Target, a bacterial BolA family transcriptional regulator: MTFGEIRERIERELGEGTKAHIEGMPGVTADHVQGLIVSPQFEGKTMIACHRMVMQLFNTEIASNELHAFTFKTFTPEQYEQQFQQISVPGKG

Starting binder, a nanobody (VHH) of 126 residues: EVQLQASGGGLVQAGGSLRLSCAASGRSISDRTVAWFRQAPGKEREFVTAIDLYLGSTSYTDSVKGRFTISRDNAKNTVYLEMNSLKPEDTAVYYCATGSKLLLFGNRWSLPLQYWGQGTQVTVSS

Modelled complex:
């Protein structure tokens, strides 16, 4: 799967208002994927539940080993906004 | 790869305004975060503002809140920094930067800013 295909499936299937940033890991093959996913559908859910909601979209690709190294963070829009207000950049500590 | 060019600096009197541009080439920046930094003579480079171009979030250092505004024009692959009510303390070389990915560690994450533009000088006279 391409990174664009992964992003589009997440944004299409996880519900209205979902946005995802998907890219490769530096210095690793293209089948190692990292992501940041922001969705209203995560409200009120545990981190484990949010991860399951995302991973279940890729059951076929996980079973076929087409997607085997996918790590990501999940946020509600409010959680992401709060984190972005406290952004830490390289060279600051 | 992406190349950034910051422009629009100049000499302005205190209370004046400037608009800086950060034009990107090579790749679209529409799904990245772009940040502005500044470095005054004899000081360390400091964070000014950032925008997540995909999700729309913005962040500002306290000393510029209410005076500076970060914005974008995705069609031109360009980010802007509108600076109003300028003070002599805003005098610095201003840099824009972007990175390839958010780093995801525990309860903490940061922006890996690996692409930096050449700076543009802003001088605010009293």
């Amino acid at each position: 799967m391409t990174f664009g295909e992964i992003r589009e499936r997440i944004e299409r299937e996880l519900g209205e208002g979902t946005k995802a940033h998907i890219e490769g890991m530096p210095g690793v093959t293209a089948d190692h994927v990292q992501g940041l996913i922001v969705s209203p559908q995560f409200e009120g859910k545990t981190m484990i539940a949010c991860h399951r909601m995302v991973m279940q979209l890729f059951n076929t690709e996980i079973a076929s080993n087409e997607l085997h190294a996918f790590t990501f963070k999940t946020f509600t829009p409010e959680q992401y906004e709060q984190q972005f207000q406290q952004i830490s950049v390289p060279g600051k500590g | 790869e992406v190349q950034l060019q910051a422009s629009g600096g100049g000499l302005v009197q205190a209370g004046g305004s400037l608009r800086l541009s950060c034009a990107a080439s090579g790749r679209s920046i529409s799904d990245r975060t772009v940040a502005w930094f500044r470095q005054a003579p004899g000081k360390e480079r400091e964070f000014v503002t950032a925008i997540d171009l995909y999700l729309g979030s913005t962040s500002y250092t306290d000393s510029v809140k209410g005076r500076f505004t970060i914005s974008r024009d995705n069609a031109k692959n360009t980010v802007y920094l509108e600076m109003n009510s300028l003070k002599p303390e805003d005098t610095a070389v201003y840099y824009c930067a972007t990175g390839s990915k958010l780093l995801l560690f525990g309860n903490r994450w940061s922006l890996p800013l690996q692409y930096w533009g050449q700076g543009t000088q802003v001088t605010v006279s009293s």

Residues are numbered sequentially along each chain, not by an antibody scheme. The site spans target strands carrying K19, H21, E23, Q34 and L36, and helical residues including E11, Y80, E81, F84 and I87. The binder's CDR1 and CDR2 surround target F84, while CDR3 lies against the strands. All structures and changes in binding are computed predictions, and none has been checked by measurement.

## Variant 1

A50->T replaces a CDR2 alanine that rests against target F84. The replacement is predicted to be harmful, and the starting design remains the running best. The variant cannot be placed reliably on the target. A branched side chain may crowd the ring that alanine's methyl accommodates.

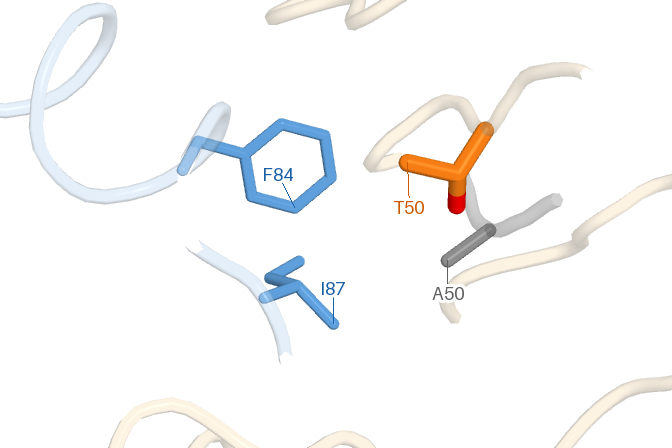
A50->T near target F84 and I87, with the old side chain gray, the new one orange and target residues blue. In every panel, a dashed line is a polar contact in that particular model; a bond that most other predictions lack is treated as absent in the text.

## Variant 2

This variant combines S59->E, S100->L, K101->M and L102->E. Binder S59 contacts target F84 and hydrogen-bonds to its backbone, S100 grazes target E23, K101 meets target H21, E23 and Q34, and L102 touches target L36. The set is predicted to be harmful and is dropped. No dependable pose emerges. A carboxylate may suit the nonpolar L36 poorly, though no replacement is isolated.

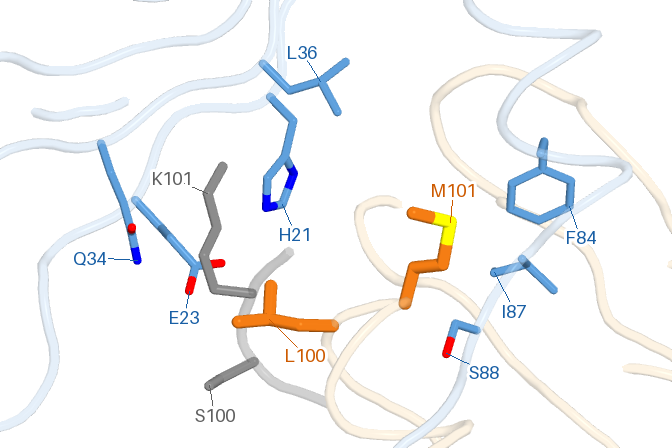
K101->M and S100->L, laid onto the earlier pose, near target H21, E23, Q34 and L36.

## Variant 3

Y54->R changes a CDR2 tyrosine that hydrogen-bonds to target E11 and lies against K19 and A20. The prediction is that this is harmless, with no clear gain, so tyrosine stays. Arginine forms a salt bridge with target E11 and bonds to the A20 backbone, but also approaches the positively charged target R7. Attraction and repulsion may roughly cancel.

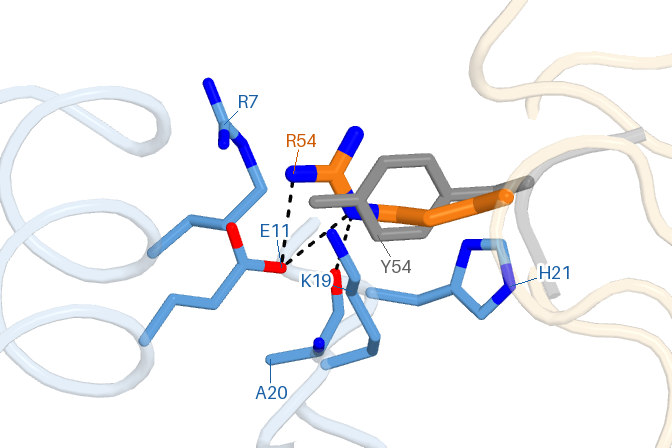
Y54->R among target R7, E11, K19, A20 and H21.

## Variant 4

S59->I comes with S100->N, S110->G and P112->L. Binder S59 bonds to the target F84 backbone and S100 brushes target E23, while the other two make no lasting contact. Together they are predicted to be harmful and are not kept. The binding mode is uncertain. Isoleucine cannot reproduce serine's side-chain hydrogen bond, but altered CDR3 flexibility could also be responsible.

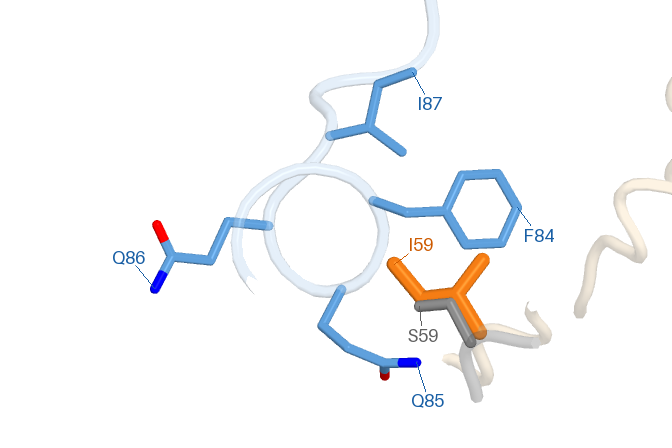
S59->I beside target F84, Q85, Q86 and I87.

## Variant 5

The replacements are D52->E, S57->Y, K101->R and L104->F. Binder D52 and S57 flank target F84, hydrogen-bonding to Y80 and E81 respectively. Binder K101 meets target H21, E23 and Q34, and L104 has no regular partner. A harmful effect is predicted, leaving the running best unchanged. No reliable complex is obtained. Every side chain grows, so crowding is plausible, though its source is unknown.

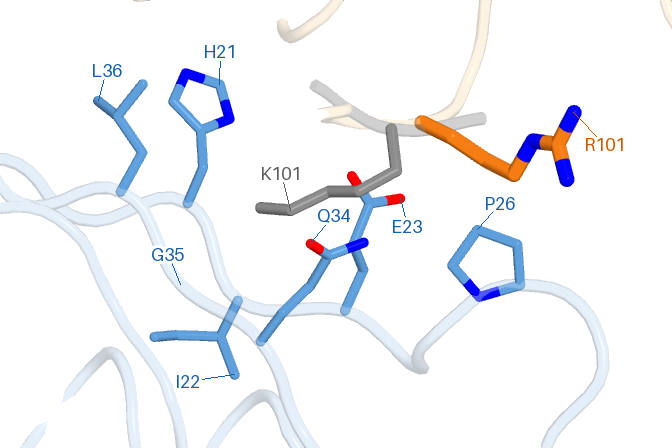
K101->R near target H21, E23, Q34 and L36.

## Variant 6

D52->Y alone replaces the aspartate that bonds to target Y80 and sits against Y80 and F84. It is predicted to be severely harmful and is discarded. The variant finds no convincing pose. The space beside these two target rings probably suits a short hydrogen-bond acceptor better than another bulky ring.

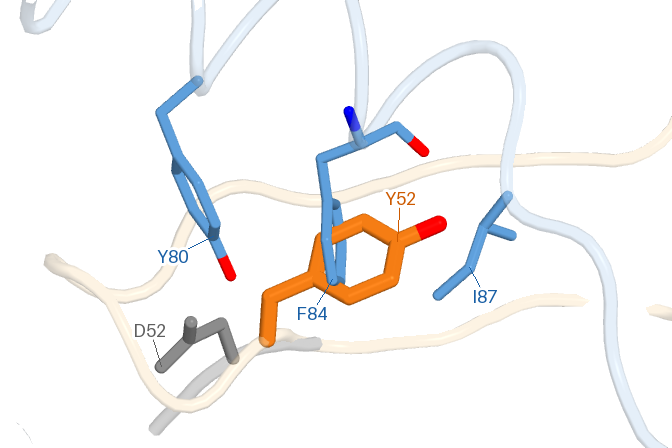
D52->Y, laid onto the earlier pose, with target Y80, F84 and I87.

## Variant 7

K101->P, L104->F and N107->M all fall in CDR3. Binder K101 touches target H21 and Q34 and bonds through its backbone to E23, whereas L104 and N107 have no consistent contact. The combination is predicted to be helpful and becomes the running best.

In a shifted pose, binder P101 retains target H21, F104 reaches target I87, and M107 grazes target K73. Binder F105 gains target Q83, while T58 loses its bond to target Q85. A stiffer loop and added nonpolar contact may both contribute, but their shares cannot be separated.

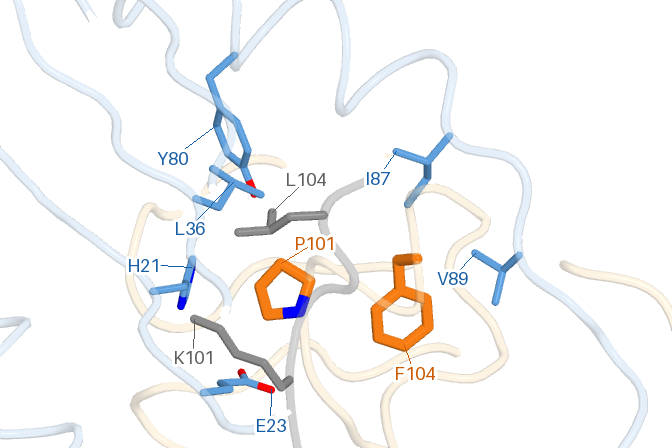
K101->P and L104->F, with the old binder laid onto the new pose, near target H21, E23 and I87.

## Variant 8

T33->S, D52->P, S57->R and L102->I are tested together. Binder T33, D52 and S57 all touch target F84, with D52 now bonding to target H21 and Y80, and S57 to target E81. Binder L102 covers target Q34, G35 and L36. The result is predicted to be very harmful, and none is retained. No trustworthy pose is found. Proline's inability to make the D52 bonds is one possible cause.

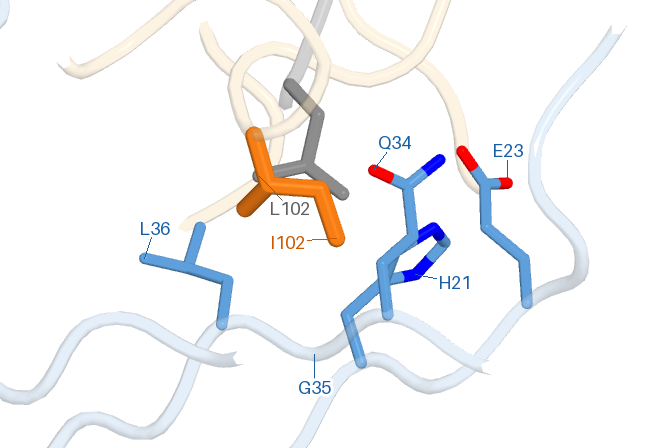
L102->I near target H21, E23, Q34, G35 and L36.

## Variant 9

Here Y54->S joins L102->S and F104->W. Binder Y54 bonds to target E11 and touches K19 and H21, L102 covers target Q34 to L36, and F104 meets target I87. These are predicted to be harmful as a group and are set aside. The pose moves, and binder W104 still meets target I87, but both serines only skim the target. They are probably too short to replace the lost packing.

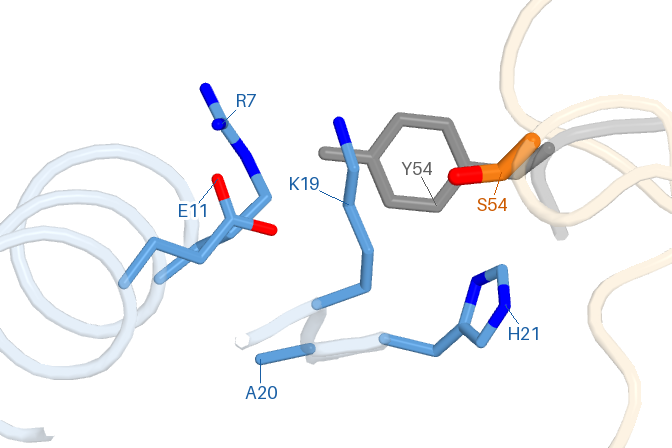
Y54->S with target R7, E11, K19, A20 and H21.

## Variant 10

This variant carries D52->T, T58->V and W109->F. Binder D52 bonds to target H21 and Y80, T58 lightly touches target F84 and Q85, and W109 contacts target M25. The prediction is harmful, so the running best stands. Binder V58 and F109 form backbone bonds to target Q85 and Q34 respectively. Binder T52 keeps the bond to target Y80 but loses the one to H21, which may outweigh those gains.

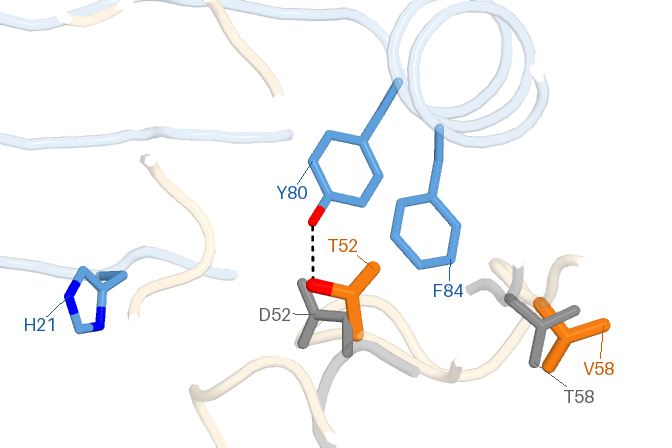
D52->T and T58->V near target H21, Y80 and F84.

## Variant 11

F105->R replaces a CDR3 phenylalanine nestled among target L36, Y80, Q83, F84 and I87. This is predicted to be helpful, and the variant becomes the running best.

The arginine makes no persistent contact with the target. The pose shifts, binder T58 regains its backbone bond to target Q85, P101 reaches target E23, and L103 meets target Y80. Removing the ring may let the loops settle more favorably, although the contacts do not fully explain the gain.

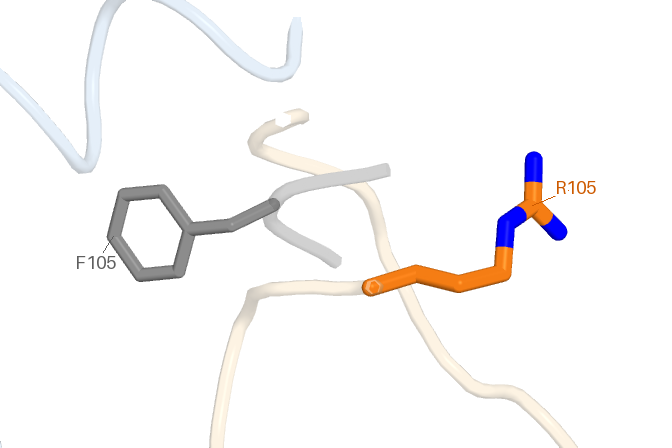
F105->R, with the old binder laid onto the new pose and no target residue close enough to be drawn.

## Variant 12

A50->L and S57->R in CDR2 accompany F104->L and R108->S in CDR3. Binder A50 touches target F84, S57 meets target Y80 and F84 and bonds to E81, F104 now contacts target K73, and R108 has no stable partner. The set is predicted to be strongly harmful and is abandoned.

Binder R57 forms a salt bridge with target E81 and L104 spreads over the target strands, but the pose shifts and D52 loses target H21. As in variant 1, extra bulk at binder position 50 may be the difficulty, though it is not isolated here.

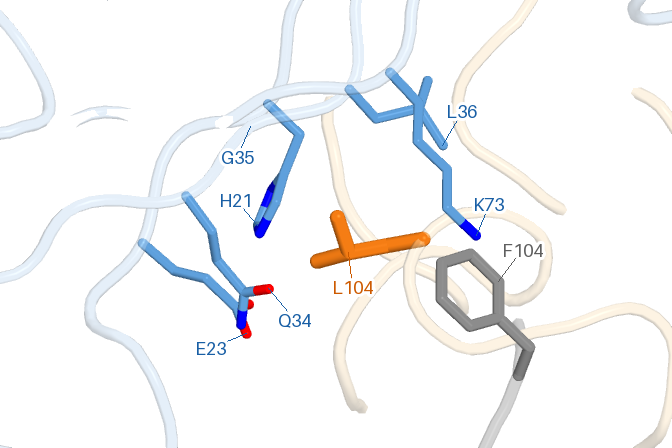
F104->L, with the old binder laid onto the new pose, near target E23, Q34, G35, L36 and K73.

## Variant 13

The replacements are T33->V, L55->V, L103->N and S110->P. Binder T33 grazes target F84, L55 touches target K19, H21 and Y80, L103 meets target Y80 and F84, and S110 has no steady partner. A helpful effect is predicted, and all four pass into the running best.

The pose adjusts, with binder V33 against target F84, V55 keeping only target Y80, and N103 and P110 making no lasting contact. Binder D31 gains a backbone bond to target H21 and S59 bonds to the target Q85 backbone, while R32 loses a salt bridge with target E23. A better nonpolar fit around F84 may contribute, but no replacement can be credited alone.

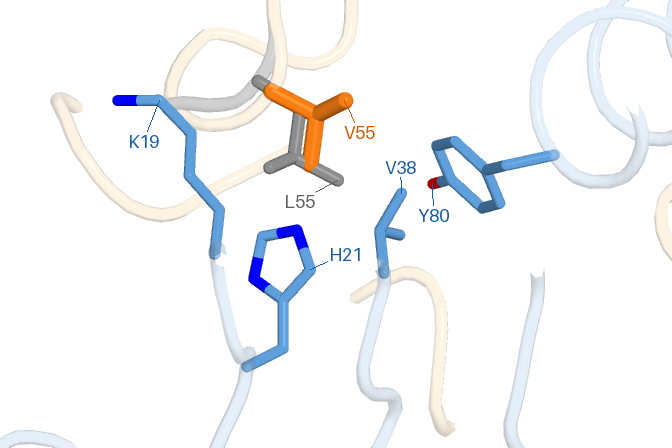
L55->V with target K19, H21, V38 and Y80.

## Variant 14

Y54->F removes the hydroxyl from the binder tyrosine that bonds to target E11 and touches R7, K19, A20 and H21. The change is predicted to be harmful, and tyrosine is retained. Phenylalanine lies toward target L36, V38 and Y80, losing R7 and E11, and binder D52 loses its bond to target H21. Since arginine is tolerated in variant 3, the position probably needs a polar group that reaches E11.

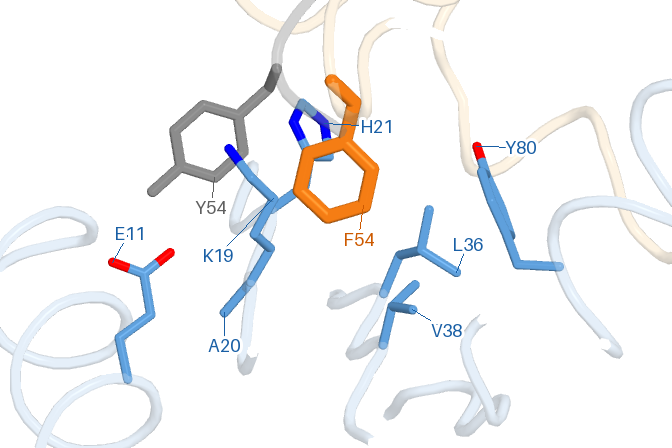
Y54->F among target E11, K19, H21, L36, V38 and Y80.

## Variant 15

D52->M, V55->Y and R108->H come together. Binder D52 bonds to target H21 and Y80, V55 touches target Y80, and R108 meets target G91. The variant is predicted to be highly harmful and is not adopted. Binder Y55 adds bonds to the target K19 and L36 backbones, and H108 only brushes the target's tail. Binder M52 still touches target Y80 and F84 but makes no hydrogen bond, a likely contributor to the loss.

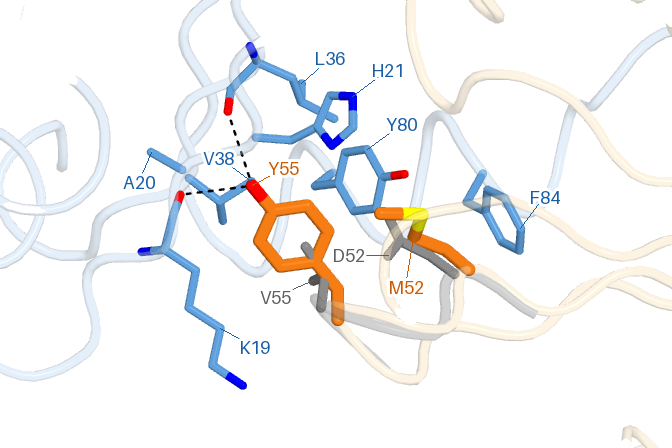
V55->Y and D52->M near target K19, H21, L36, Y80 and F84.

## Variant 16

This variant combines I51->M, Y54->W, S59->R and M107->W. Binder I51 grazes target F84, Y54 bonds to target E11, and S59 bonds to the target Q85 backbone. Binder M107 now touches target Y80, Q83 and I87, pairing with the I87 backbone. The prediction is again harmful, and the running best is kept.

In a shifted pose, binder M51 changes little and R59 adds bonds to the target backbone. However, binder W54 loses target E11, and W107 loses target Y80, Q83 and the backbone pairing. Either loss could matter.

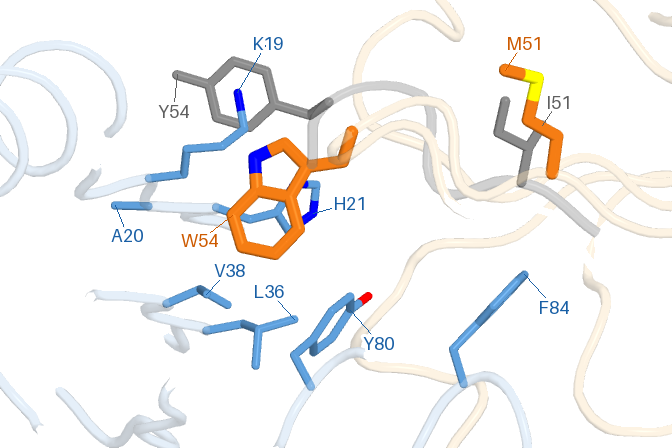
Y54->W and I51->M near target K19, H21, L36, V38, Y80 and F84.

## Variant 17

S57->D replaces the CDR2 serine that touches target Y80 and F84 and bonds to E81. It is predicted to be harmless but offers no advantage, so serine stays. The pose shifts, and aspartate keeps contact with target F84 while sitting near the like-charged E81. The contacts do not explain why this costs so little.

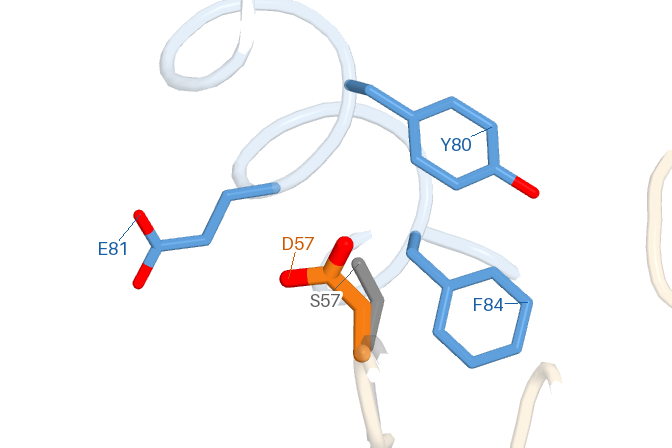
S57->D beside target Y80, E81 and F84.

## Variant 18

T58->V accompanies S100->I and R108->Y. Binder T58 bonds through its backbone to target Q85, S100 bonds to target E23, and R108 touches target G91. The group is predicted to be harmful and is not carried forward. Binder V58 preserves the backbone bond, but I100 touches target H21 and E23 without bonding, and Y108 has no regular contact. Placing a nonpolar side chain against the E23 carboxylate may be part of the cost.

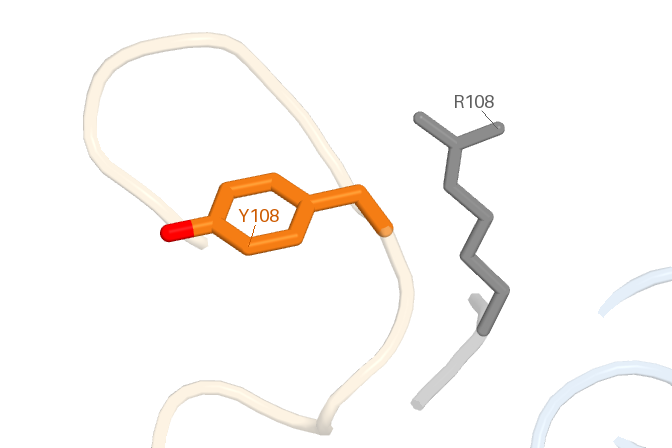
R108->Y, with the old binder laid onto the new pose and no target residue close enough to be drawn.

## The final design

The best design overall is variant 13: EVQLQASGGGLVQAGGSLRLSCAASGRSISDRVVAWFRQAPGKEREFVTAIDLYVGSTSYTDSVKGRFTISRDNAKNTVYLEMNSLKPEDTAVYYCATGSPLNFRGMRWPLPLQYWGQGTQVTVSS

It carries T33->V, L55->V, K101->P, L103->N, L104->F, F105->R, N107->M and S110->P. It is predicted to bind far better than the starting design, with moderate confidence in the modelled interface.

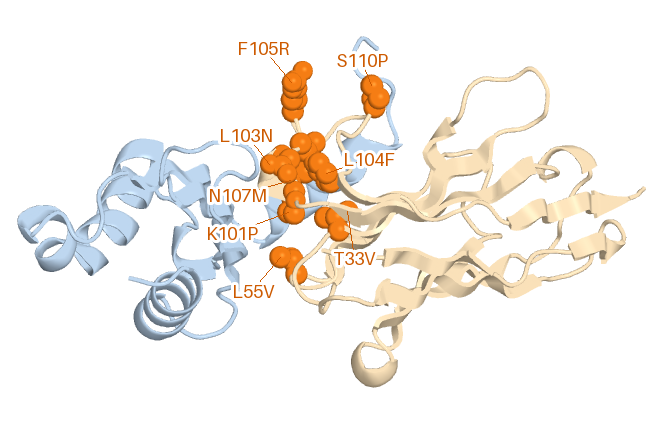
The whole final complex, with the target pale blue, the binder pale orange and side chains that differ from the start as orange spheres.

## What the target favors

The predictions favor compact binder side chains around target Y80 and F84: V33, A50, V55, S57 and S59. They favor aspartate at binder position 52, bonding to target H21 and Y80, since every variant that replaces it fares worse. Binder position 54 appears to need a long side chain that can bond to target E11, either tyrosine or arginine.

In CDR3, the preferred model has binder S100 bonding to target E23, P101 against target H21, and L102 across the target strands. Target I87 takes nonpolar contacts from binder F47, F104, M107 and L111, while binder M107 and W109 pair with the target backbone at I87 and G91. Most of these roles are inferred from structures and combined replacements.

The predictions argue against enlarging binder position 50, putting a bulky or nonpolar residue at 52, and removing the polar tip at 54. At 105 they prefer arginine to a well-packed phenylalanine, so more contact at one position is not in itself a sign of better predicted binding.